Biochemist: The target is 2-amino-4-hydroxy-6-hydroxymethyldihydropteridine pyrophosphokinase from Gammaproteobacteria: MTRVYVGIGSNLRPEQNLQLAIRELAARYHQLDVSPVYRNPAVGFDGDDFLNMVAAFDCEQTPEQLLESFEQIHDLASRVRGGDRLVSRTLDIDLLLYGDRIQDKPPLPREDVLDYLFVLKPLAELAPNLRHPLTGMTMAEHLAAKQCAEHRLDRVELGFALS

The binder is a nanobody, numbered sequentially along its chain, and it starts as: QVQLVESGGGSVQAGGSLRLSCAASGSISSFFAMAWFRQAPGKGREGVAVIGSSTEYADAVKGRFTISQDNAKNTLYLQMNSLKPEDTAMYYCAAGKKGPSLRFPKNIMVYAYWGQGTQVTVSS

Structure prediction before any mutation:
Amino acid sequence: MTRVYVGIGSNLRPEQNLQLAIRELAARYHQLDVSPVYRNPAVGFDGDDFLNMVAAFDCEQTPEQLLESFEQIHDLASRVRGGDRLVSRTLDIDLLLYGDRIQDKPPLPREDVLDYLFVLKPLAELAPNLRHPLTGMTMAEHLAAKQCAEHRLDRVELGFALS
Amino acid sequence: QVQLVESGGGSVQAGGSLRLSCAASGSISSFFAMAWFRQAPGKGREGVAVIGSSTEYADAVKGRFTISQDNAKNTLYLQMNSLKPEDTAMYYCAAGKKGPSLRFPKNIMVYAYWGQGTQVTVSS
């Protein structure tokens, strides 16, 4: 069993797609811990705002098996967009951390953990005492340092049907 | 580490044209996307045009603006035609780090590199 953290994002029917992602992940991995959902507006462009969250679960799958599982969920999100196959992805599930593993392919820990507030903030709220495998700092400590550099995120109340 | 430098801004009468350029210090093929954003006084920064796996435009500029890039010159362009007073803003070039996963190029927060901006002023 390995504790796994994933980033989930969408900008097309993002509430429905996040709910789809959480439902499908819960069906595969069962005990899902979820973060708050955060919104980043798509200012100037048409379409929905971006919604982002983090989820955590334990699994016995390898990183490669996890990525295959996530692609199946991505394919489901594409089919829901009107029944046509589309070239554009509307949901993205990224493997952020796989225990304390450090590797290049797939990249672990993922750069997004520290590079993007829309990943770090929900991750740190879900797992404030989790230590980053490369820096040794907790997610709460990383969040405190990054919020001084200032970008705005809006919290969104979004319910998930986990049954 | 990557520097982006905008140029080509200036003052123009309504109906006129300008071409903005953004010179990158490194290979622009190394980015998953590049974009133009703009900021009018007292307003937030907003998206104008994105080029990556596809090209996207803000509704306000569709049909008037064209984003393009020249990989050999490591330069991003924004051709702005039929300019209106409401196009008056500081225009910023931005670039997103290349990565293995899908990033949403319309999300301002995925852009790690920014230029200092070039002013565009459109008078009536």
């Amino acid at each position: 069993m390995t504790r796994v953290y994933v980033g989930i994002g969408s900008n097309l029917r993002p509430e429905q797609n996040l709910q789809l992602a959480i439902r499908e992940l819960a069906a595969r991995y069962h005990q899902l811990d979820v973060s708050p959902v955060y919104r980043n507006p798509a200012v100037g462009f048409d379409g929905d705002d971006f919604l982002n969250m983090v989820a955590a679960f334990d699994c016995e799958q390898t990183p490669e098996q996890l990525l295959e599982s996530f692609e199946q969920i991505h394919d489901l999100a594409s089919r829901v967009r009107g029944g046509d196959r589309l070239v554009s992805r509307t949901l993205d599930i990224d493997l952020l951390l796989y225990g304390d593993r450090i590797q290049d392919k797939p990249p672990l820990p993922r750069e997004d953990v520290l590079d993007y507030l829309f990943v770090l903030k929900p991750l740190a709220e879900l797992a404030p005492n989790l230590r980053h495998p490369l820096t040794g700092m907790t997610m709460a400590e990383h969040l405190a340092a990054k919020q001084c550099a200032e970008h705005r995120l809006d919290r969104v109340e979004l319910g998930f049907a986990l049954s | 580490q990557v520097q982006l430098v905008e140029s080509g801004g200036g003052s123009v009468q309504a109906g006129g044209s300008l071409r903005l350029s953004c010179a990158a210090s490194g290979s622009i093929s190394s980015f998953f996307a590049m974009a133009w954003f703009r900021q009018a006084p007292g307003k937030g920064r907003e998206g104008v045009a994105v080029i990556g796996s596809s090209t996207e435009y803000a509704d306000a500029v569709k049909g008037r603006f064209t984003i393009s890039q020249d990989n050999a010159k490591n330069t991003l362009y924004l051709q702005m035609n039929s300019l209106k007073p409401e196009d008056t803003a500081m225009y910023y070039c931005a670039a997103g780090k290349k990565g293995p996963s899908l990033r949403f190029p319309k999300n301002i927060m995925v852009y790690a590199y920014w230029g200092q901006g070039t002013q565009v002023t459109v008078s009536s």

Where do they meet?

Structural biologist: The nanobody's framework and CDR2 lie against the target's V43–D46 loop. CDR3 covers target strand residues including G9, S10, N40, F50 and D92, and extends to the stretch from R110 to F118. All structures and binding outcomes here are predictions, with no measurements behind them.

Biochemist: The starting design is our current lead. Its V50, in CDR2, packs against target F45. Is binding diminished in the V50W mutant?

Structural biologist: Yes, predicted binding is diminished, and V50 stays. The mutant has no reliable docking position, so I can't assign it contacts. Valine probably fits a space beside F45 that is too small for an indole ring.

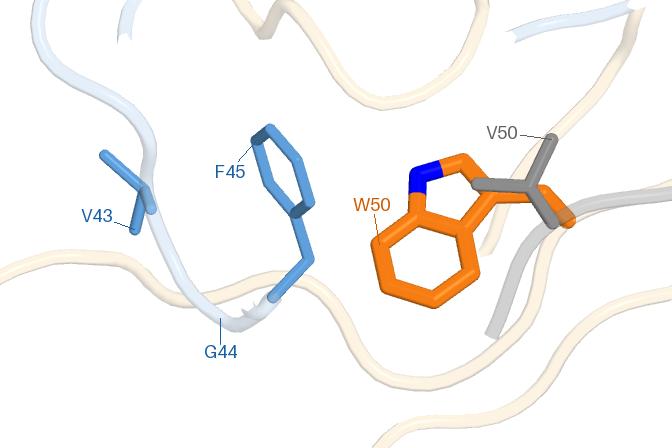
V50W near target V43, G44 and F45, with the old side chain gray, the new one orange and target residues blue. Dashes in these pictures mark polar contacts in a single prediction; a bond that most other predictions lack is treated as absent in the text.

Biochemist: In CDR3, N107 rests on target F50. True or false: relative to the current lead, N107R would favor binding.

Structural biologist: False; it is predicted to disfavor binding, and the complex no longer takes a well-defined shape. A long, charged side chain may be hard to accommodate where compact, neutral asparagine meets an aromatic ring.

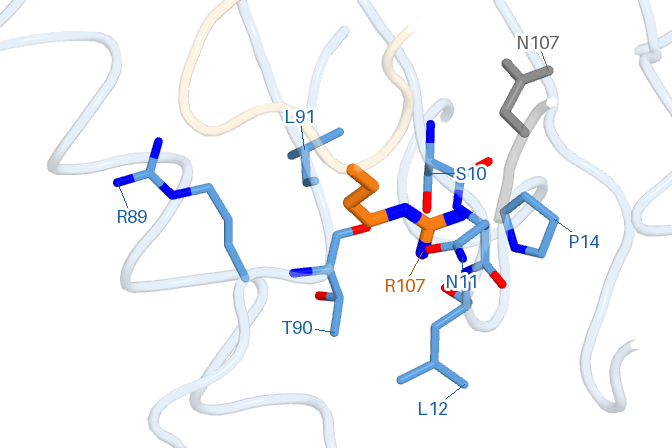
N107R laid onto the earlier design's pose, with target S10, N11, R89 and L91.

Biochemist: R103, also in CDR3, has no consistent contact with the target. Describe the binding consequence of R103Q.

Structural biologist: None, as modelled. Glutamine finds no steady partner either, so removing the charge seems to cost little in this pose. The lead keeps R103.

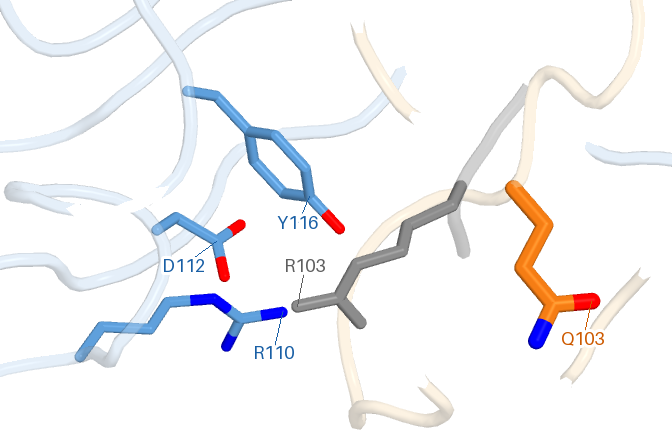
R103Q with target R110, D112 and Y116.

Biochemist: P100 in CDR3 leans on the target's R110. True or false: P100I strengthens binding.

Structural biologist: False; computed binding gets weaker, with no trustworthy placement on the target. Proline restricts the backbone, and isoleucine may lose a bend that helps position CDR3. The proline stays.

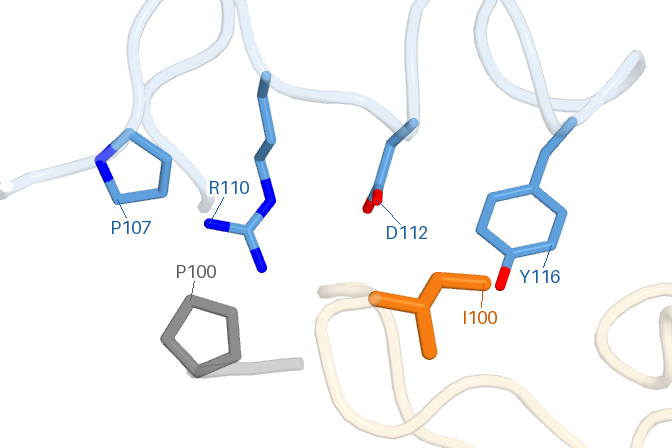
P100I laid onto the earlier design's pose, with target P107, R110, D112 and Y116.

Biochemist: Back to the binder's N107, against target F50. Does N107W bind more tightly than the current lead?

Structural biologist: No; binding is predicted to be weaker, and the pose is uncertain. Tryptophan could in principle stack on phenylalanine, but it fares poorly, as arginine does. Both are much larger than asparagine, which suggests limited room.

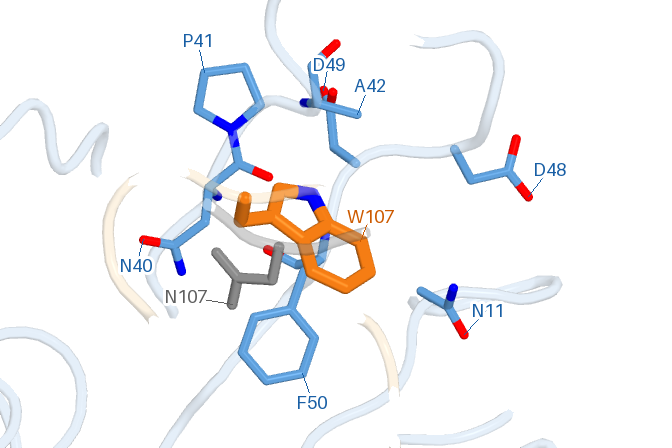
N107W with target N11, N40, D48 and F50.

Biochemist: And the binder's V50, touching target F45: is binding diminished in V50R?

Structural biologist: Yes, diminished in the prediction, again without a dependable pose. As with tryptophan, size is the likely trouble, and arginine also brings charge to a nonpolar contact. The starting design remains the lead.

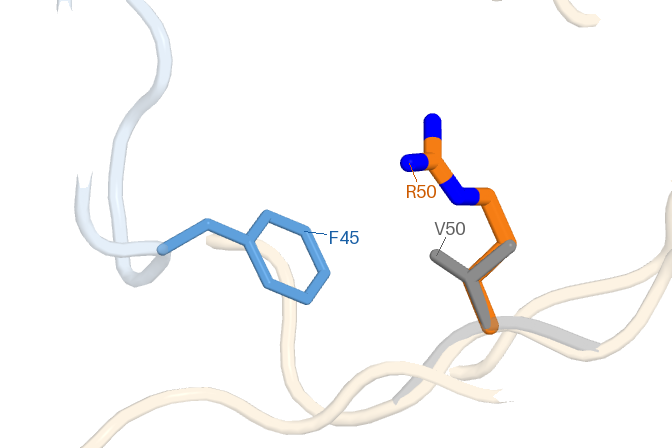
V50R laid onto the earlier design's pose, beside target F45.

Biochemist: I108 in CDR3 makes no steady target contact. True or false: I108L would favor binding over the current lead.

Structural biologist: False; binding is expected to be unaffected. Leucine only grazes target H151. Rearranging the same atoms at the edge of the interface apparently gains little, and I108 is retained.

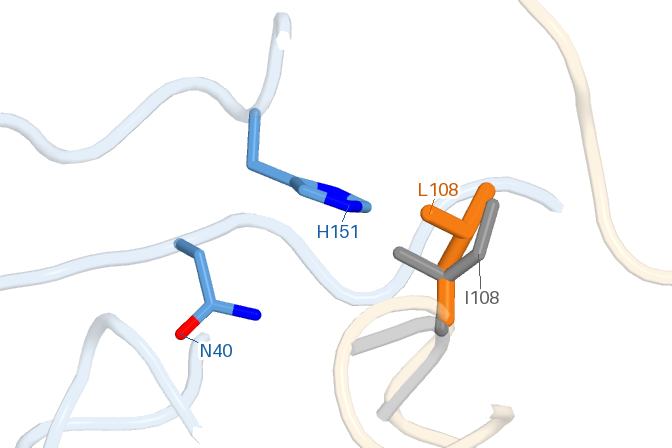
I108L with target N40 and H151.

Biochemist: The binder's V110, in CDR3, packs against target F118. A verdict on the binding consequence of V110I?

Structural biologist: None, according to the prediction. Isoleucine sits on F118 as valine does, so the extra carbon seems tolerated but finds no new partner. Valine stays.

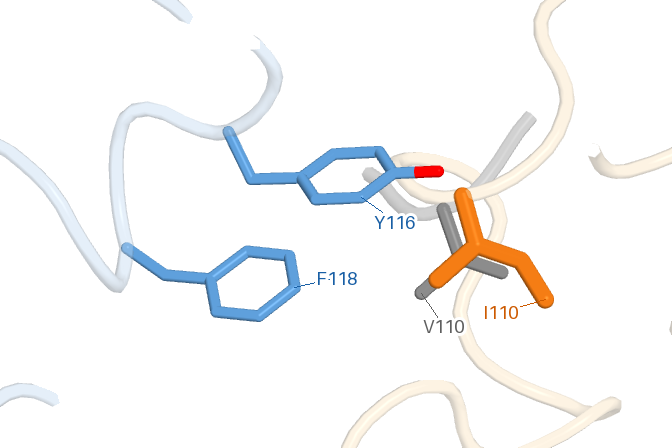
V110I with target Y116 and F118.

Biochemist: The binder's A112, late in CDR3, has no persistent contact. True or false: A112L strengthens binding.

Structural biologist: True, predicted binding improves by a large margin. Leucine packs against target D115 and Y116. It probably spans a gap that alanine's methyl cannot, burying nonpolar surface against the tyrosine ring. This mutant becomes the current lead.

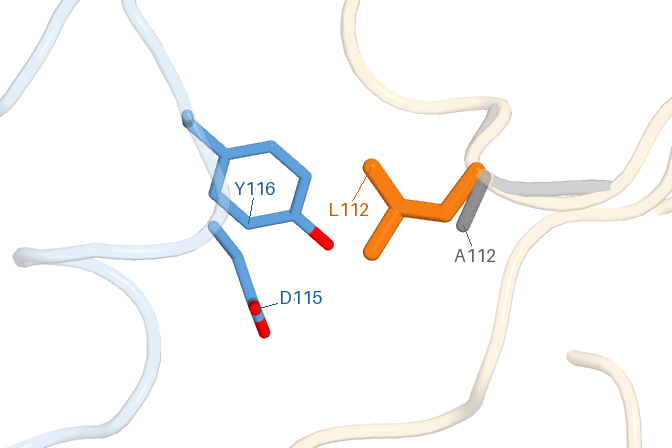
A112L with target D115 and Y116.

Biochemist: In that lead, CDR3's S101 packs on target D94 and hydrogen-bonds to target R110. Does S101G bind more tightly?

Structural biologist: Yes, it is predicted to bind more tightly. Glycine itself only brushes target D92, D94 and R110, but other binder residues gain: P100 reaches target P107, L102 makes a backbone hydrogen bond to target D92, and A58 settles on target G44. Removing the side chain may let the loop seat better, outweighing the lost serine bond. The lead is now S101G/A112L.

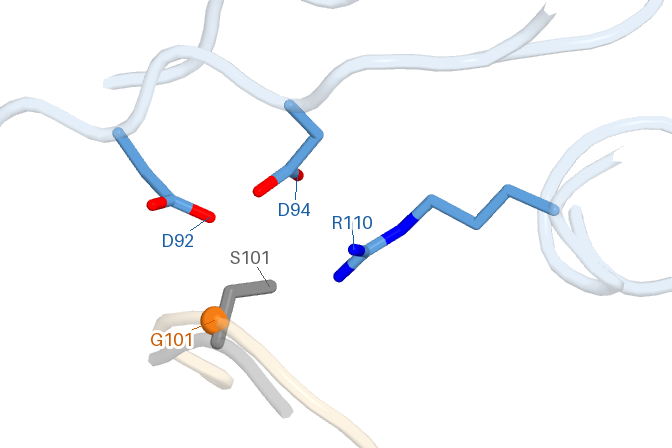
S101G with target D92, D94 and R110.

Biochemist: The binder's I108 now packs against target H151. Is binding diminished in I108Y?

Structural biologist: Yes, modelled binding is diminished. Tyrosine gives up H151 and merely skims target E150, while the binder's neighboring M109 loses target L117. Leucine is tolerated here in the starting design, so the larger ring may be what disturbs the packing. I108 stays.

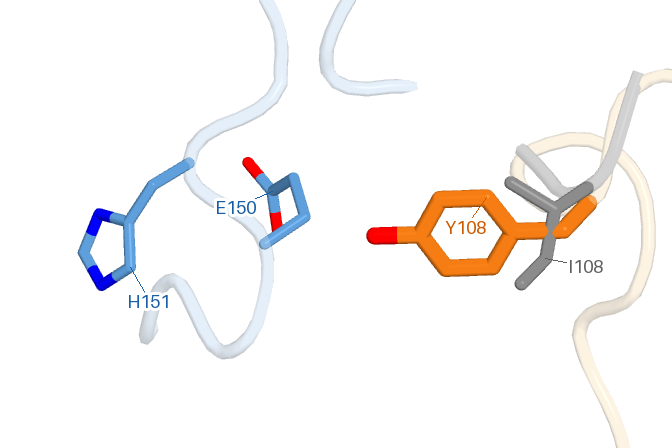
I108Y with target E150 and H151.

Biochemist: L102 in CDR3 lies against target R89 and D92, with that backbone hydrogen bond to D92. True or false: L102F would favor binding relative to the lead.

Structural biologist: False; predicted binding is about the same. Phenylalanine packs on target S88, R89 and D92, but the backbone bond is gone. Elsewhere the binder's F104 gains target D92, and its P100 loses target R110. The gains and losses plausibly cancel, and the lead keeps leucine.

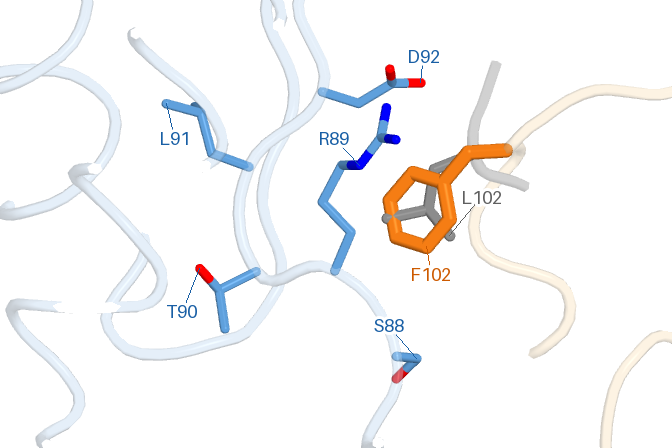
L102F with target S88, R89 and D92.

Biochemist: In this lead, the binder's R103 forms a salt bridge with target D112, and both packs on and hydrogen-bonds to target Y116, though it sits near the like charge of target R110. What does R103L do to binding?

Structural biologist: Decline, in the prediction. Leucine keeps the Y116 packing but can make neither polar interaction. The binder's F104 picks up target D92, while its A58 leaves target G44. Arginine probably matters now because it has partners, which it lacks in the starting design, where glutamine makes no difference. R103 is kept.

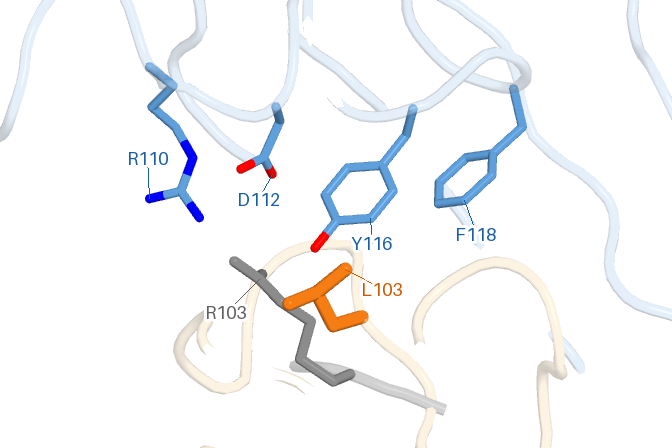
R103L with target R110, D112, Y116 and F118.

Biochemist: G99 in CDR3 has no stable contact with the target. True or false: G99R strengthens binding.

Structural biologist: True, computed binding improves. Arginine forms salt bridges with target E111, D112 and D115, packs along E111, D115 and Y116, and hydrogen-bonds to Y116. A long, positive side chain seems well matched to that acidic cluster.

The loop also adjusts. The binder's R103 now lies against target R89 and D92, its K97 gives up the bridge to target D115, its P100 loses packing on target R110, and its L102 loses the backbone bond to target D92. The lead becomes G99R/S101G/A112L.

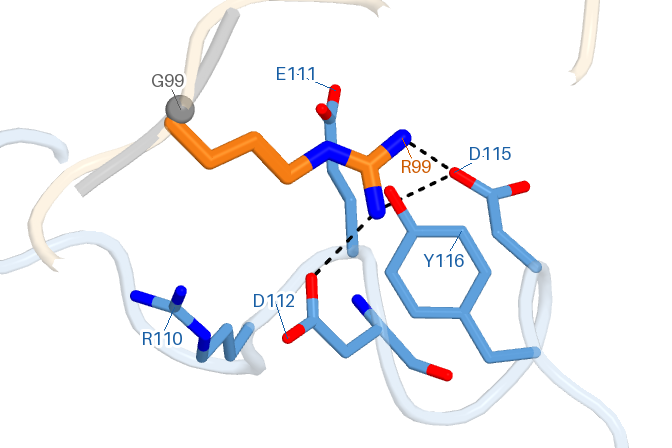
G99R with target E111, D112, D115 and Y116.

Biochemist: So the binder's R99 sits among those target acids and Y116. Does R99E bind more tightly than the current lead?

Structural biologist: No; predicted binding is weaker. Glutamate is left with just a backbone hydrogen bond to target R110. The binder's K97 regains target D115 and its L102 finds target D94 and F118, apparently without compensating. Reversing the charge removes the salt bridges and probably adds repulsion.

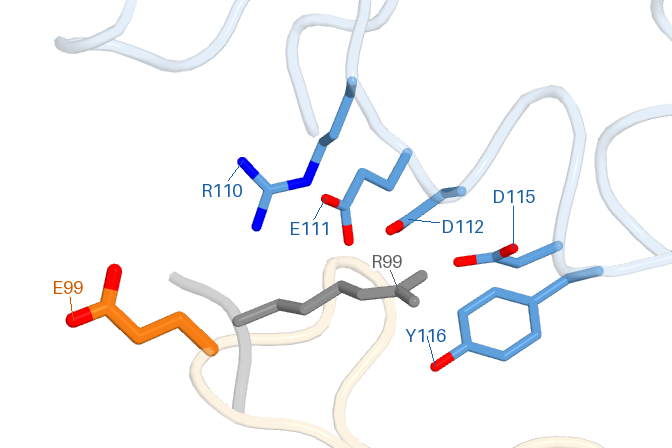
R99E with target R110, E111, D112 and D115.

Biochemist: Over in CDR2, D59 lies close to another negative charge, target D46. Is binding diminished in D59E?

Structural biologist: No, it is predicted to be undiminished, though no better. Glutamate is still an acid near D46, so any repulsion presumably persists. D59 stays.

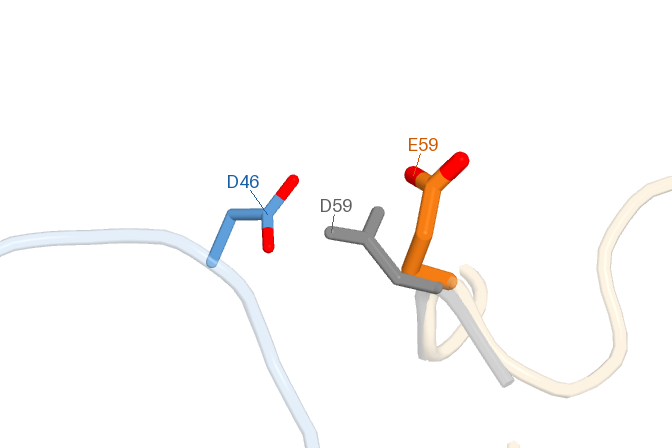
D59E beside target D46.

Biochemist: Return to the binder's R99, with its salt bridges and its hold on target Y116. True or false: R99W would favor binding over the lead.

Structural biologist: False; it is expected to disfavor binding. Tryptophan makes no lasting target contact. The binder's K97 recovers target D115, but its P100 slips off target P107 and its R103 off target R89. Bulk alone doesn't appear to replace a positive charge here.

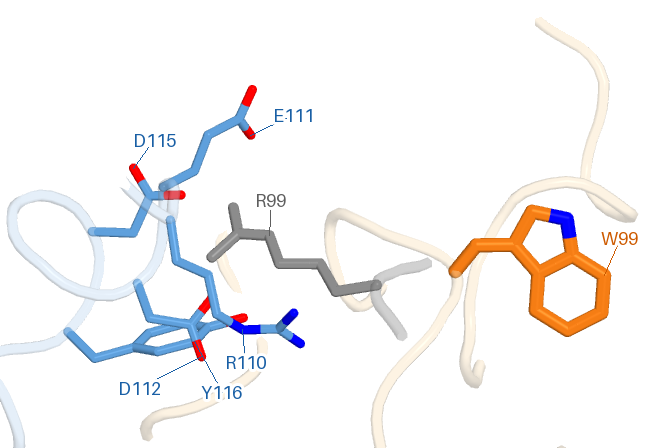
R99W with target E111, D112, D115 and Y116.

Biochemist: And R99L, replacing the same arginine at the acidic cluster? A verdict on binding.

Structural biologist: Decline, as computed. Leucine packs only on target E111. The binder's K97 again returns to target D115, while its V110 loses target Y116. Glutamate, tryptophan and leucine all forfeit arginine's salt bridges and its bond to Y116, the likeliest common explanation. R99 stays.

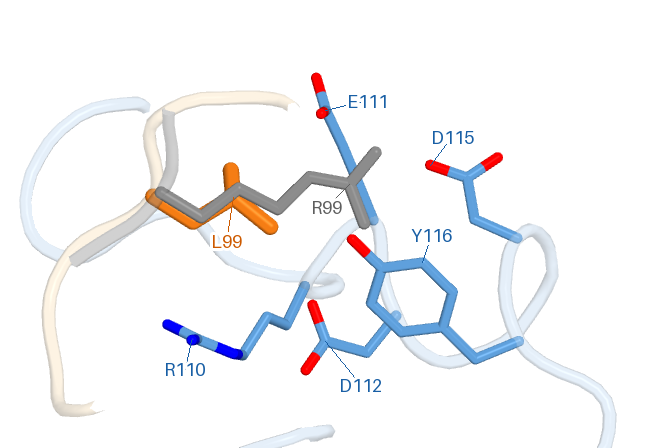
R99L with target E111, D112, D115 and Y116.

Biochemist: Which design comes out best overall?

Structural biologist: G99R/S101G/A112L, which has a confidently modelled interface and is predicted to bind far better than the starting design: QVQLVESGGGSVQAGGSLRLSCAASGSISSFFAMAWFRQAPGKGREGVAVIGSSTEYADAVKGRFTISQDNAKNTLYLQMNSLKPEDTAMYYCAAGKKRPGLRFPKNIMVYLYWGQGTQVTVSS

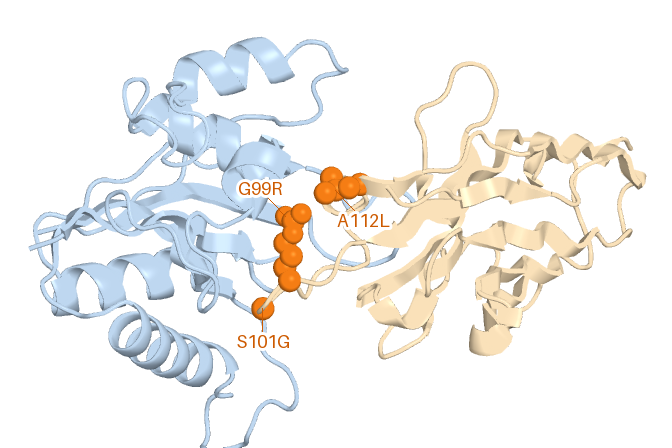
The whole final complex, with the target pale blue, the binder pale orange and the side chains that differ from the start as orange spheres.

Biochemist: What does this target want from a binder?

Structural biologist: The predictions favor a CDR3 that engages the target's E111–Y116 stretch with both charge and nonpolar packing: arginine at binder position 99 for the acids, and leucine at 112 against D115 and Y116. They favor glycine at 101 and proline at 100, probably for loop shape. Arginine is preferred over leucine at 103, and in the best design it pairs with target D92.

The rest of the interface is largely inherited. The binder's F104 covers target G9–N11, F50 and D92, its M109 meets target L117, F118 and L153, and its K97 bridges to target E111. Its G47 and K106 hydrogen-bond to the backbone of the target's V43–D46 loop. None of those is varied here, so their importance is inferred from contacts alone.

Compact side chains are favored against the target's phenylalanines: binder V50 on F45, N107 on F50, and valine or isoleucine at 110 on F118. Conservative swaps at binder positions 59 and 108, or phenylalanine at 102, bring no predicted gain. The predictions argue against tryptophan or arginine at 50 and 107, isoleucine at 100, tyrosine at 108, and trading the arginine at 99 for an acidic or hydrophobic residue.